# Binder mutations against a DUF317 domain-containing protein

The target is a DUF317 domain-containing protein.

Target sequence: MRKKQWQGWGAGEQPEQHYLIAPRALAGGGDIRHVSEFLRASGWRDKTRKGGPLVMESPDRAVRVSYDPHALPGGWTVRGGARGDQSAWWAVLGRQTPVEIVAGLTDALTRPRSAHAPNVWAPLEEEHWSTRFEGRNYTATSPDESTWVHFRQHEDGRALWWSGARDEHGNGWTAQFAPSTPMHLVQAFSAALASAEPVMRPRGRVPRSGQIRTTSVSVLPSQLSAWQHARIAAARAATWARNWSADRPRTTPHPHTRAPAGGARARR

Starting minibinder sequence: SRKEEEDLFFDIAEEIMESEYYPEFLSVVLDYNEDQEEILERYVRLLSDSTGVSEERIRLFARLYRKLYLGR

Backbone model:
């Protein structure tokens, strides 16, 4: 039974001071629920033990995302199991990596891989990052020189990807990707890193750096809720579309790729 | 100089990053406190055994990482 019910006159919501921050790489970590709630809405399992770090596991159990604010440098750890032709892989991102940049990577874990070949450099070049390619080392540096992406070609042809940002006070983060990391995930990270769209932080959570630009905004709590709900709805819609397509993989997690037994010793 | 230390850091990273123990070494054992010193040394040995890189060189990597990128 539905009844017409006056919701009552609540106190009008009050605006809250927030700041739009650019470049996003220097905005600080932010709220981890930006990642964890998206994964949960995408059907990921919350495996967090009481008092422990956040742990999220993909529906097929192939990928695990965790967050531990006390670990260094890896506030975030992402582990992918071996599967078919894909070797086991990992990514580690520091505690201060903005969640919107982490989400570039973690949102991509919930979507089908694009048919297009990944290009990690294209988003950076579109935002006028300078590039320097010397031998096996490829580096892109942000216009203010605070942020970088580094590629070093391994001798066996596999990629090593590093990234990081550091402000004039030494505050920042690093990120590393295993050589076997699917390239489309590194590209998704790069696109989120390079994005000119500012990120928002509440009053009291804005880094003290002369390298950032801030724009003051007054935001209603209902606006914040609406934006969060829109992000959650997008995750649910994508999950529904995958399930409707009917042919979800019915795989058990593959064994991890075995470590090289007594592998070749590097002389340096 | 900082450039020389960065080059050395990346060289050692390339030597050890293929070990299955490398992500754990980075994620949980680089935070220096007395409760984690045994765990750090355990992973130093595991990395050394799996890669052939000396334990001393792996400890140097950890010190460089903290100095160059963690502000310690």
């Amino acid at each position: 039974m539905r009844k017409k019910q006056w919701q009552g006159w609540g106190a009008g919501e009050q605006p809250e001071q927030h700041y739009l921050i650019a470049p996003r790489a220097l905005a600080g970590g932010g709220d981890i629920r930006h990642v964890s709630e998206f994964l949960r809405a995408s059907g990921w399992r919350d495996k967090t033990r009481k008092g422990g770090p956040l742990v999220m596991e993909s529906p097929d159990r192939a990928v695990r995302v965790s967050y531990d604010p006390h670990a260094l440098p890896g506030g975030w750890t992402v582990r992918g199991g071996a599967r078919g032709d894909q070797s086991a892989w990992w990514a580690v991102l520091g505690r201060q990596t903005p969640v919107e940049i982490v989400a570039g990577l973690t949102d991509a874990l919930t979507r089908p891989r694009s048919a297009h070949a990944p290009n990690v450099w294209a988003p950076l070049e579109e935002e006028h990052w300078s590039t320097r390619f010397e031998g096996r080392n490829y580096t892109a540096t942000s216009p203010d020189e605070s942020t970088w992406v580094h590629f070093r070609q391994h001798e066996d042809g596999r990629a090593l990807w590093w990234s990081g940002a550091r402000d004039e006070h030494g505050n920042g983060w690093t990120a590393q990707f295993a050589p076997s990391t699917p390239m489309h995930l590194v590209q998704a990270f790069s696109a989120a890193l390079a994005s000119a769209e500012p990120v928002m932080r509440p009053r009291g959570r804005v880094p003290r750096s002369g390298q950032i630009r801030t724009t003051s905004v007054s935001v209603l709590p209902s606006q914040l809720s609406a934006w969060q709900h829109a992000r959650i709805a997008a995750a649910r819609a994508a999950t529904w579309a995958r399930n409707w397509s009917a042919d979800r993989p019915r795989t058990t997690p593959h064994p991890h790729t075995r470590a090289p037994a007594g592998g070749a010793r590097a002389r340096r | 100089s900082r450039k020389e230390e960065e080059d050395l850091f990346f060289d050692i990273a390339e030597e050890i990053m293929e070990s299955e123990y490398y992500p754990e070494f980075l994620s949980v054992v680089l935070d220096y406190n007395e409760d984690q010193e045994e765990i750090l040394e355990r992973y130093v040995r595991l990395l050394s055994d799996s890669t052939g890189v000396s334990e001393e060189r792996i400890r140097l990597f950890a010190r460089l990482y903290r100095k160059l990128y963690l502000g310690r």

All structures and binding outcomes here are predicted from computed complexes, and none is measured.

## Trial 1: E to D at position 14

Per the model, E to D at position 14 probably leaves recognition of the target unchanged. The mutation shortens an acidic side chain in the binder's first helix. Neither version can be placed reliably on the target, so there are no contacts to compare, and the starting design stays.

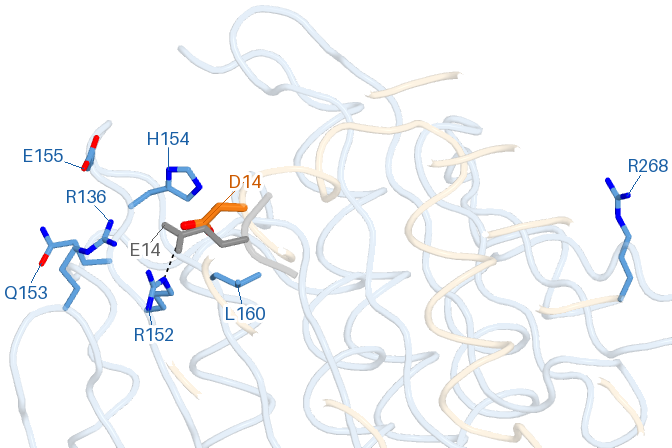
E to D at position 14 near target R152, H154 and L160, with the old side chain gray, the new one orange and target residues blue. Each close-up shows one of several predicted models, with close polar atoms joined by dashes; only those that persist from model to model count as bonds in the text.

## Trial 2: F to R at position 9, F to Y at 10, L to A at 26

The variant combining F to R at position 9, F to Y at 10 and L to A at 26 is set against the best design so far, and its predicted binding is inferior. The first two helices lose hydrophobic character, which may matter, but without a dependable pose no contact explains the decline. All three mutations are dropped.

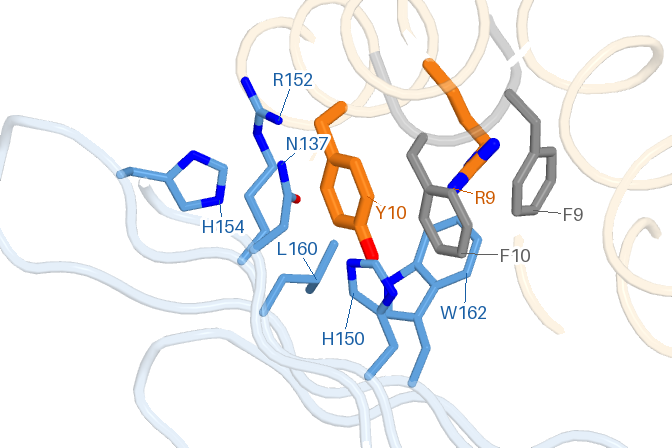
F to R at position 9 and F to Y at 10, with target H150, R152 and W162.

## Trial 3: M to L at position 17

Where M to L is made at position 17, predicted affinity is about the same. One hydrophobic side chain replaces another in the loop after the binder's first helix, and placement remains uncertain. M17 stays.

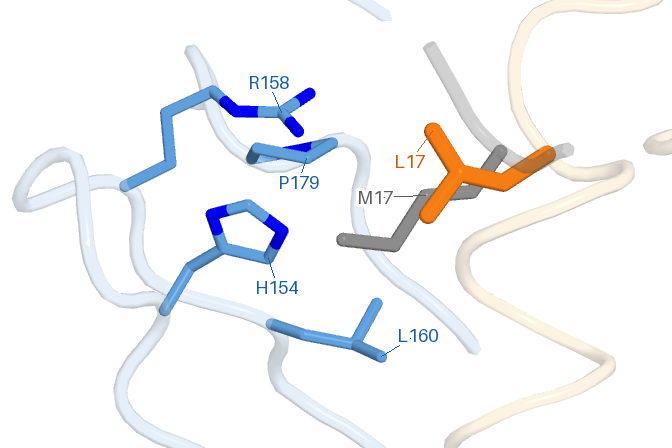
M to L at position 17, with target H154, R158, L160 and P179.

## Trial 4: F to L at position 9

F to L at position 9, compared with the best design so far, produces roughly equivalent modeled binding. The binder's first helix loses an aromatic ring but stays hydrophobic here. No clear pose emerges, and F9 is retained.

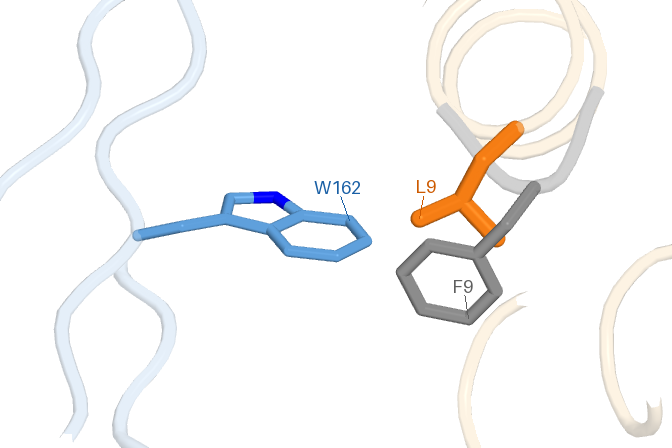
F to L at position 9, with target W162.

## Trial 5: L to E at position 68

The change from L to E at position 68 seems to do little to predicted binding. A new negative charge in the fourth helix leaves the docking unresolved, and the binder keeps L68.

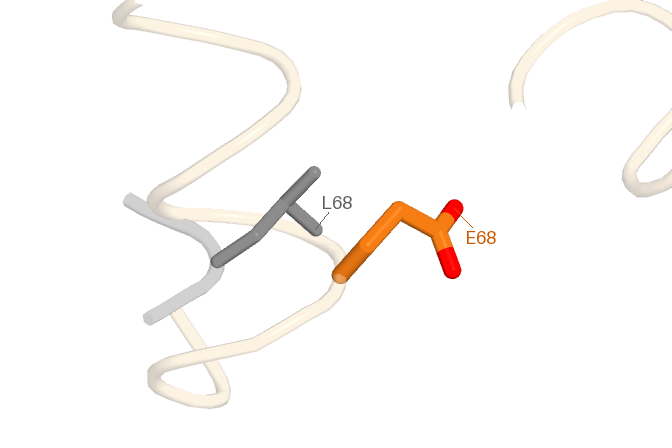
L to E at position 68, with no target residue close enough to draw.

## Trial 6: E to P at position 20

The model suggests that E to P at position 20 leaves affinity about where it was. Proline removes a charge and restricts the loop before the binder's second helix, yet the complex remains ill defined. E20 stays.

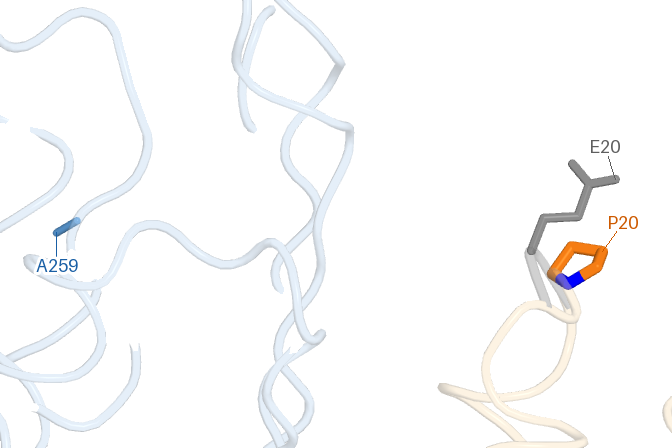
E to P at position 20, with target A259.

## Trial 7: R to A at position 57

Per the model, R to A at position 57 probably makes little difference to recognition. The binder's fourth helix sheds a long, basic side chain, with no trustworthy interface before or after. The mutation is set aside.

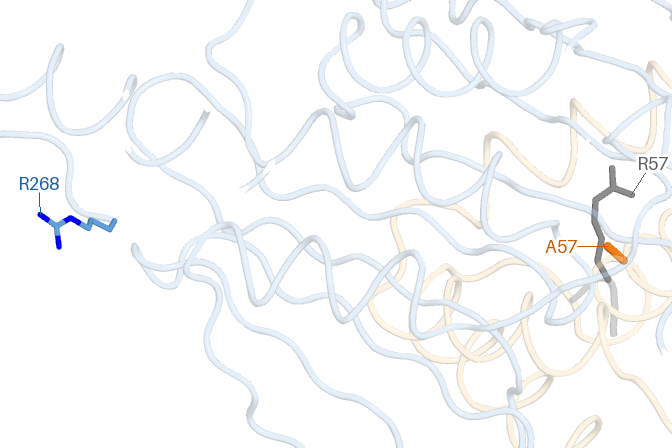
R to A at position 57, with target R268.

## Trial 8: E to V at position 24

The variant with E to V at position 24 is predicted to bind about as well as the best design so far. A branched hydrophobic group replaces an acid in the second helix without settling the binder onto the target. The starting sequence stands.

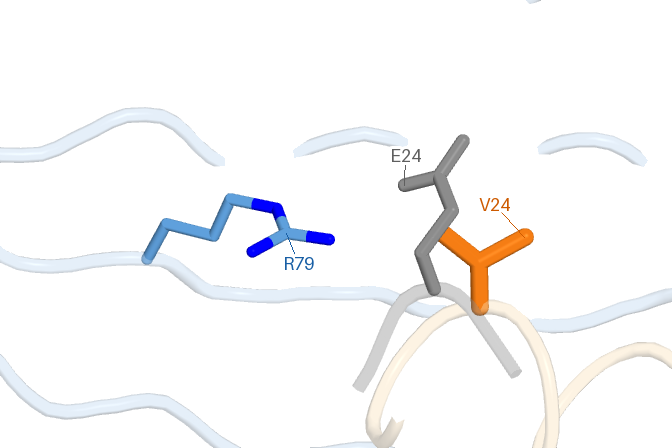
E to V at position 24, with target R79.

## Trial 9: A to T at position 13, D to N at 31, I to A at 39

Where A to T at position 13, D to N at 31 and I to A at 39 are made together, predicted affinity climbs sharply. The binder now adopts a well-defined pose. Its N31, in the second helix, lies against target G74 and R95 and hydrogen-bonds to their backbones. Binder A39, in the third helix, rests on target L72, while T13, in the first, only grazes target L160.

Unlike aspartate, asparagine can donate hydrogen bonds as well as accept them, which may suit this exposed loop backbone. The small alanine might also allow a closer approach. No mutation is tested alone, so the credit belongs to the set, and all three are carried forward.

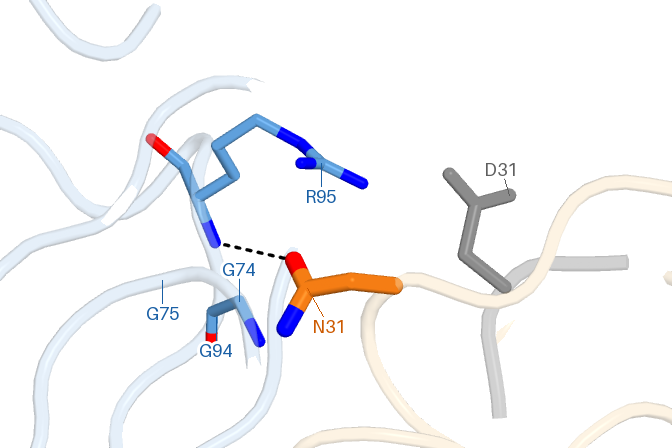
D to N at position 31, with the old binder laid onto the new pose beside target G74, G75, G94 and R95.

## Trial 10: F to Y at position 10, L to D at 68, Y to I at 69

Combining F to Y at position 10, L to D at 68 and Y to I at 69 produces looser modeled binding than the best design so far. Binder Y10 keeps the phenylalanine's contacts with target H150, R152 and W162 and adds a hydrogen bond to H150. Binder D68 forms a salt bridge with target R166, which the leucine only brushed. Binder E20 also gains a backbone hydrogen bond to target R79.

However, binder Y69 lay against target W148 and W162, whereas I69 makes no lasting contact and binder L70 meets those tryptophans instead. Losing the aromatic ring may outweigh the new polar bonds, although the effects cannot be separated. The set is discarded.

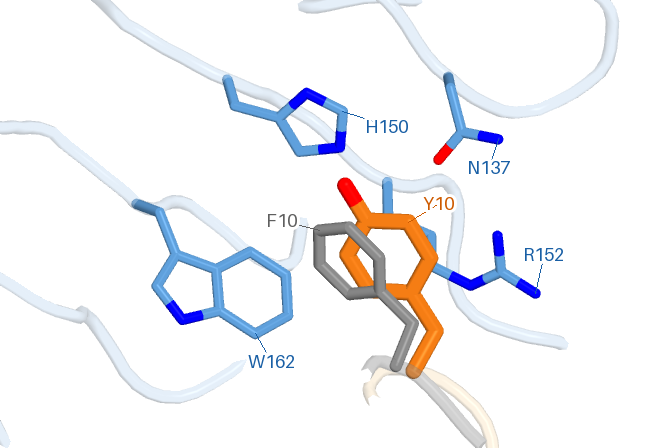
F to Y at position 10, with target N137, H150, R152 and W162.

## Trial 11: E to Q at position 20

The change from E to Q at position 20 seems to hurt predicted binding. Both versions of this binder loop residue make only glancing contact with target R79, so the contacts do not explain the loss. E20 is kept.

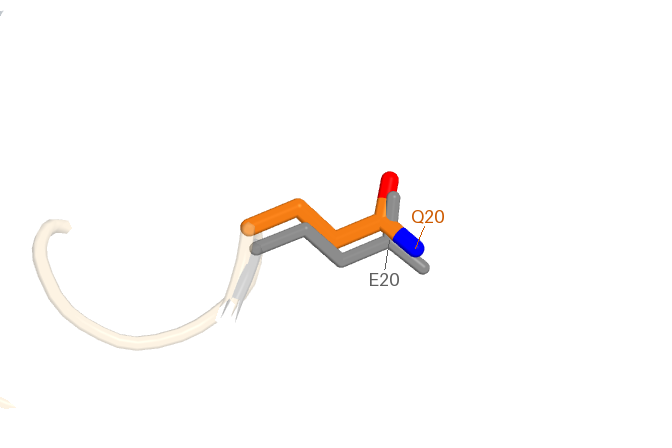
E to Q at position 20, with no target residue close enough to draw.

## Trial 12: K to F at position 3, E to W at 24, S to H at 27

The model suggests that K to F at position 3, E to W at 24 and S to H at 27 leave affinity far lower than before. Binder K3 had no persistent contact, but E24 and S27 sat against target P73, and S27 hydrogen-bonded to the backbone of target G74. The variant has no reliable pose. Bulky rings may crowd this target loop, though no single mutation can be blamed. None is adopted.

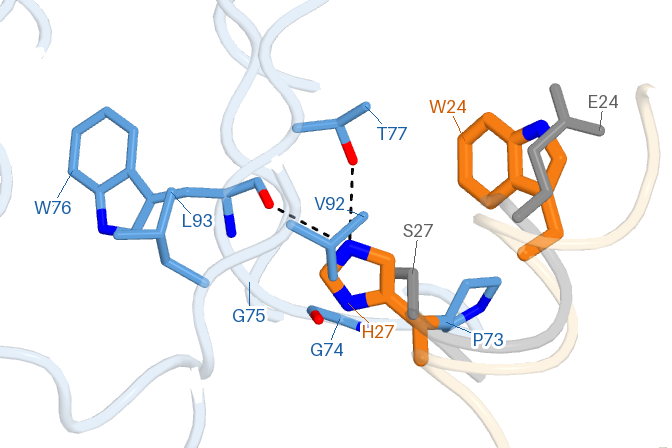
S to H at position 27 and E to W at 24, with target P73, G74, G75 and V92.

## Trial 13: L to M at position 30

Per the model, L to M at position 30 probably enhances recognition of the target. From the binder's second helix, leucine touched target V92. Methionine keeps that contact and extends to target T174 and A175. Its longer, unbranched chain plausibly fits better across these strands while remaining nonpolar. M30 joins the best design so far.

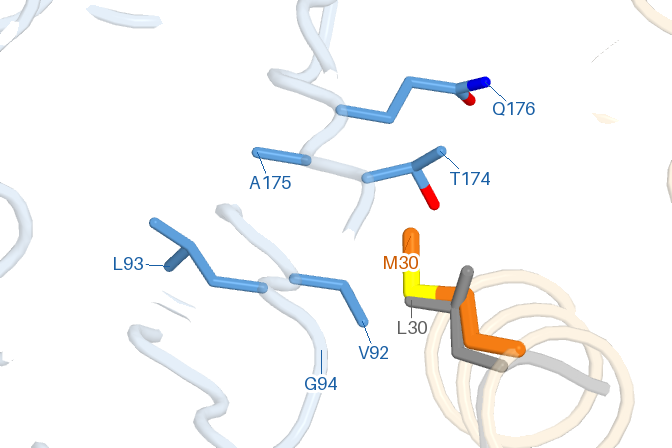
L to M at position 30, with target V92, L93, T174 and A175.

## Trial 14: N to L at position 31

The variant with N to L at position 31 is set against the best design so far, and its predicted binding is far inferior. Binder N31 hydrogen-bonded to the backbone of target G74 and to R95. Leucine is similar in size but has no polar side-chain atoms, and the model can no longer place the binder with confidence. The amide therefore appears to be an anchor, and N31 stays.

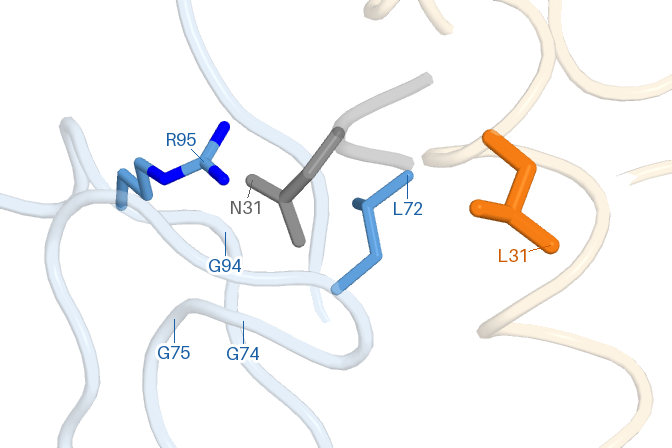
N to L at position 31, with the variant laid onto the earlier pose beside target L72, G74 and R95.

## Trial 15: E to M at position 14

Where E to M is made at position 14, predicted affinity climbs steeply. Binder E14 formed a salt bridge with target R152 and a hydrogen bond to H154. M14 gives these up, lies against target H154 and R158, and gains a backbone hydrogen bond to R158.

Other contacts shift too. Binder F10 leaves target H150 and picks up Q153 and H154, binder D11 loses its salt bridge with target R152, and binder E24 parts from target P73. A flexible nonpolar chain may seat the first helix better than exposed charge pairs do, since these compete with water. The earlier aspartate, tried without a defined pose, says little about this fit. M14 is carried forward.

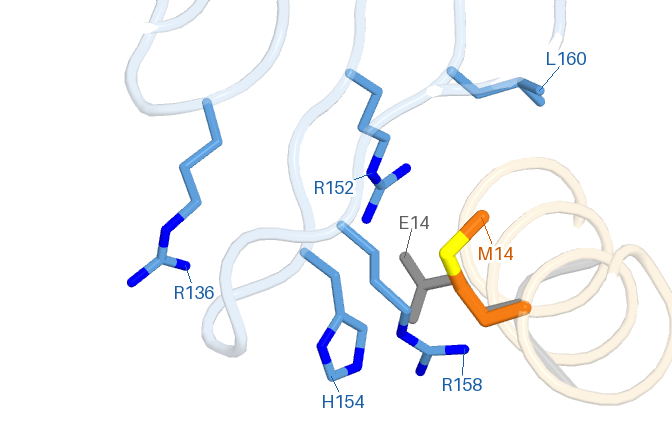
E to M at position 14, with target R152, H154, R158 and L160.

## Trial 16: Y to L at position 22

Y to L at position 22, compared with the best design so far, produces much looser modeled binding. In the binder's second helix, Y22 rested on target W90 and Q176 and hydrogen-bonded to Q176. Leucine lacks both the ring and the hydroxyl, and the pose becomes uncertain. Either feature could be important, and Y22 is retained.

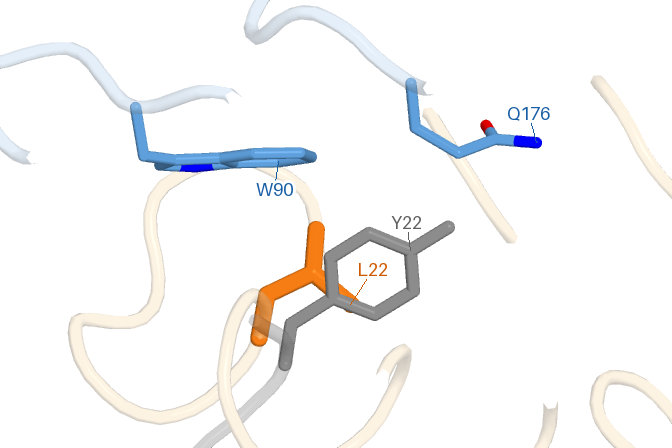
Y to L at position 22, with target W90 and Q176.

## Trial 17: P to Y at position 23, S to F at 27, Y to M at 69

Changing P to Y at position 23, S to F at 27 and Y to M at 69 seems to hurt predicted binding severely. Binder P23 nestled against target R79 and W90, S27 engaged target P73 and G74, and Y69 met target W148 and W162. No dependable pose survives. Crowding along the second helix, a lost hydrogen bond and the missing ring at 69 are all possible causes. The mutations are rejected.

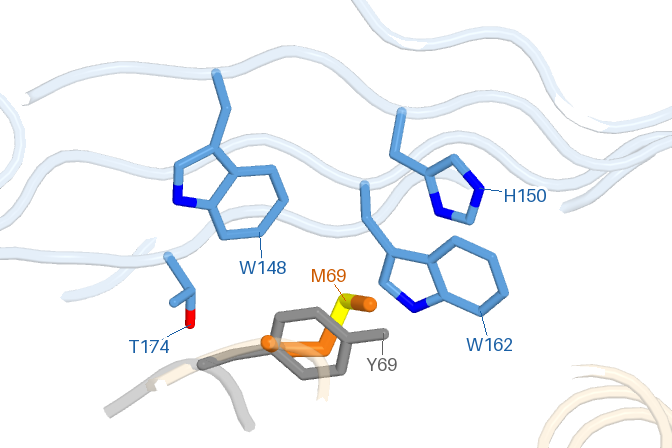
Y to M at position 69, with target W148, H150, W162 and T174.

## The final design

The best design overall comes from trial 15. It carries A to T at position 13, E to M at 14, L to M at 30, D to N at 31 and I to A at 39. It has a confidently modeled interface and is predicted to bind far better than the start.

Final sequence: SRKEEEDLFFDITMEIMESEYYPEFLSVVMNYNEDQEEALERYVRLLSDSTGVSEERIRLFARLYRKLYLGR

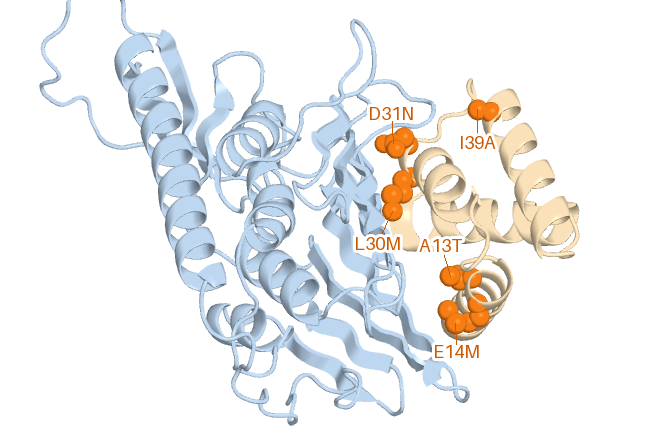
The final complex, with the target pale blue, the binder pale orange and side chains that differ from the start as orange spheres.

## What this target wants from a binder

The predictions favor hydrophobic and aromatic side chains over the target's strands, with precise hydrogen bonds to its loops. Single mutations give the firmest evidence. The binder does best with methionine at 14 against target H154 and R158, methionine at 30 across V92, L93, T174 and A175, tyrosine at 22 on W90 and Q176, and asparagine at 31 beside G74 and R95.

Other positions are supported only by modeled contacts or grouped mutations. Binder F9 and Y69 cover target W162, with Y69 also reaching W148, while binder F10 lies on target R152 to H154. Binder L26 meets target W90 and V92, and binder V28, Q36 and A39 gather around target L72. Compact residues appear to suit binder positions 23 and 27.

The predictions disfavor leucine at binder positions 22 and 31 and glutamine at 20, and more tentatively bulky rings at 23, 24 and 27 or loss of the ring at 69. They also caution against counting on salt bridges, since a variant that adds one fares worse and a variant that gives some up fares far better.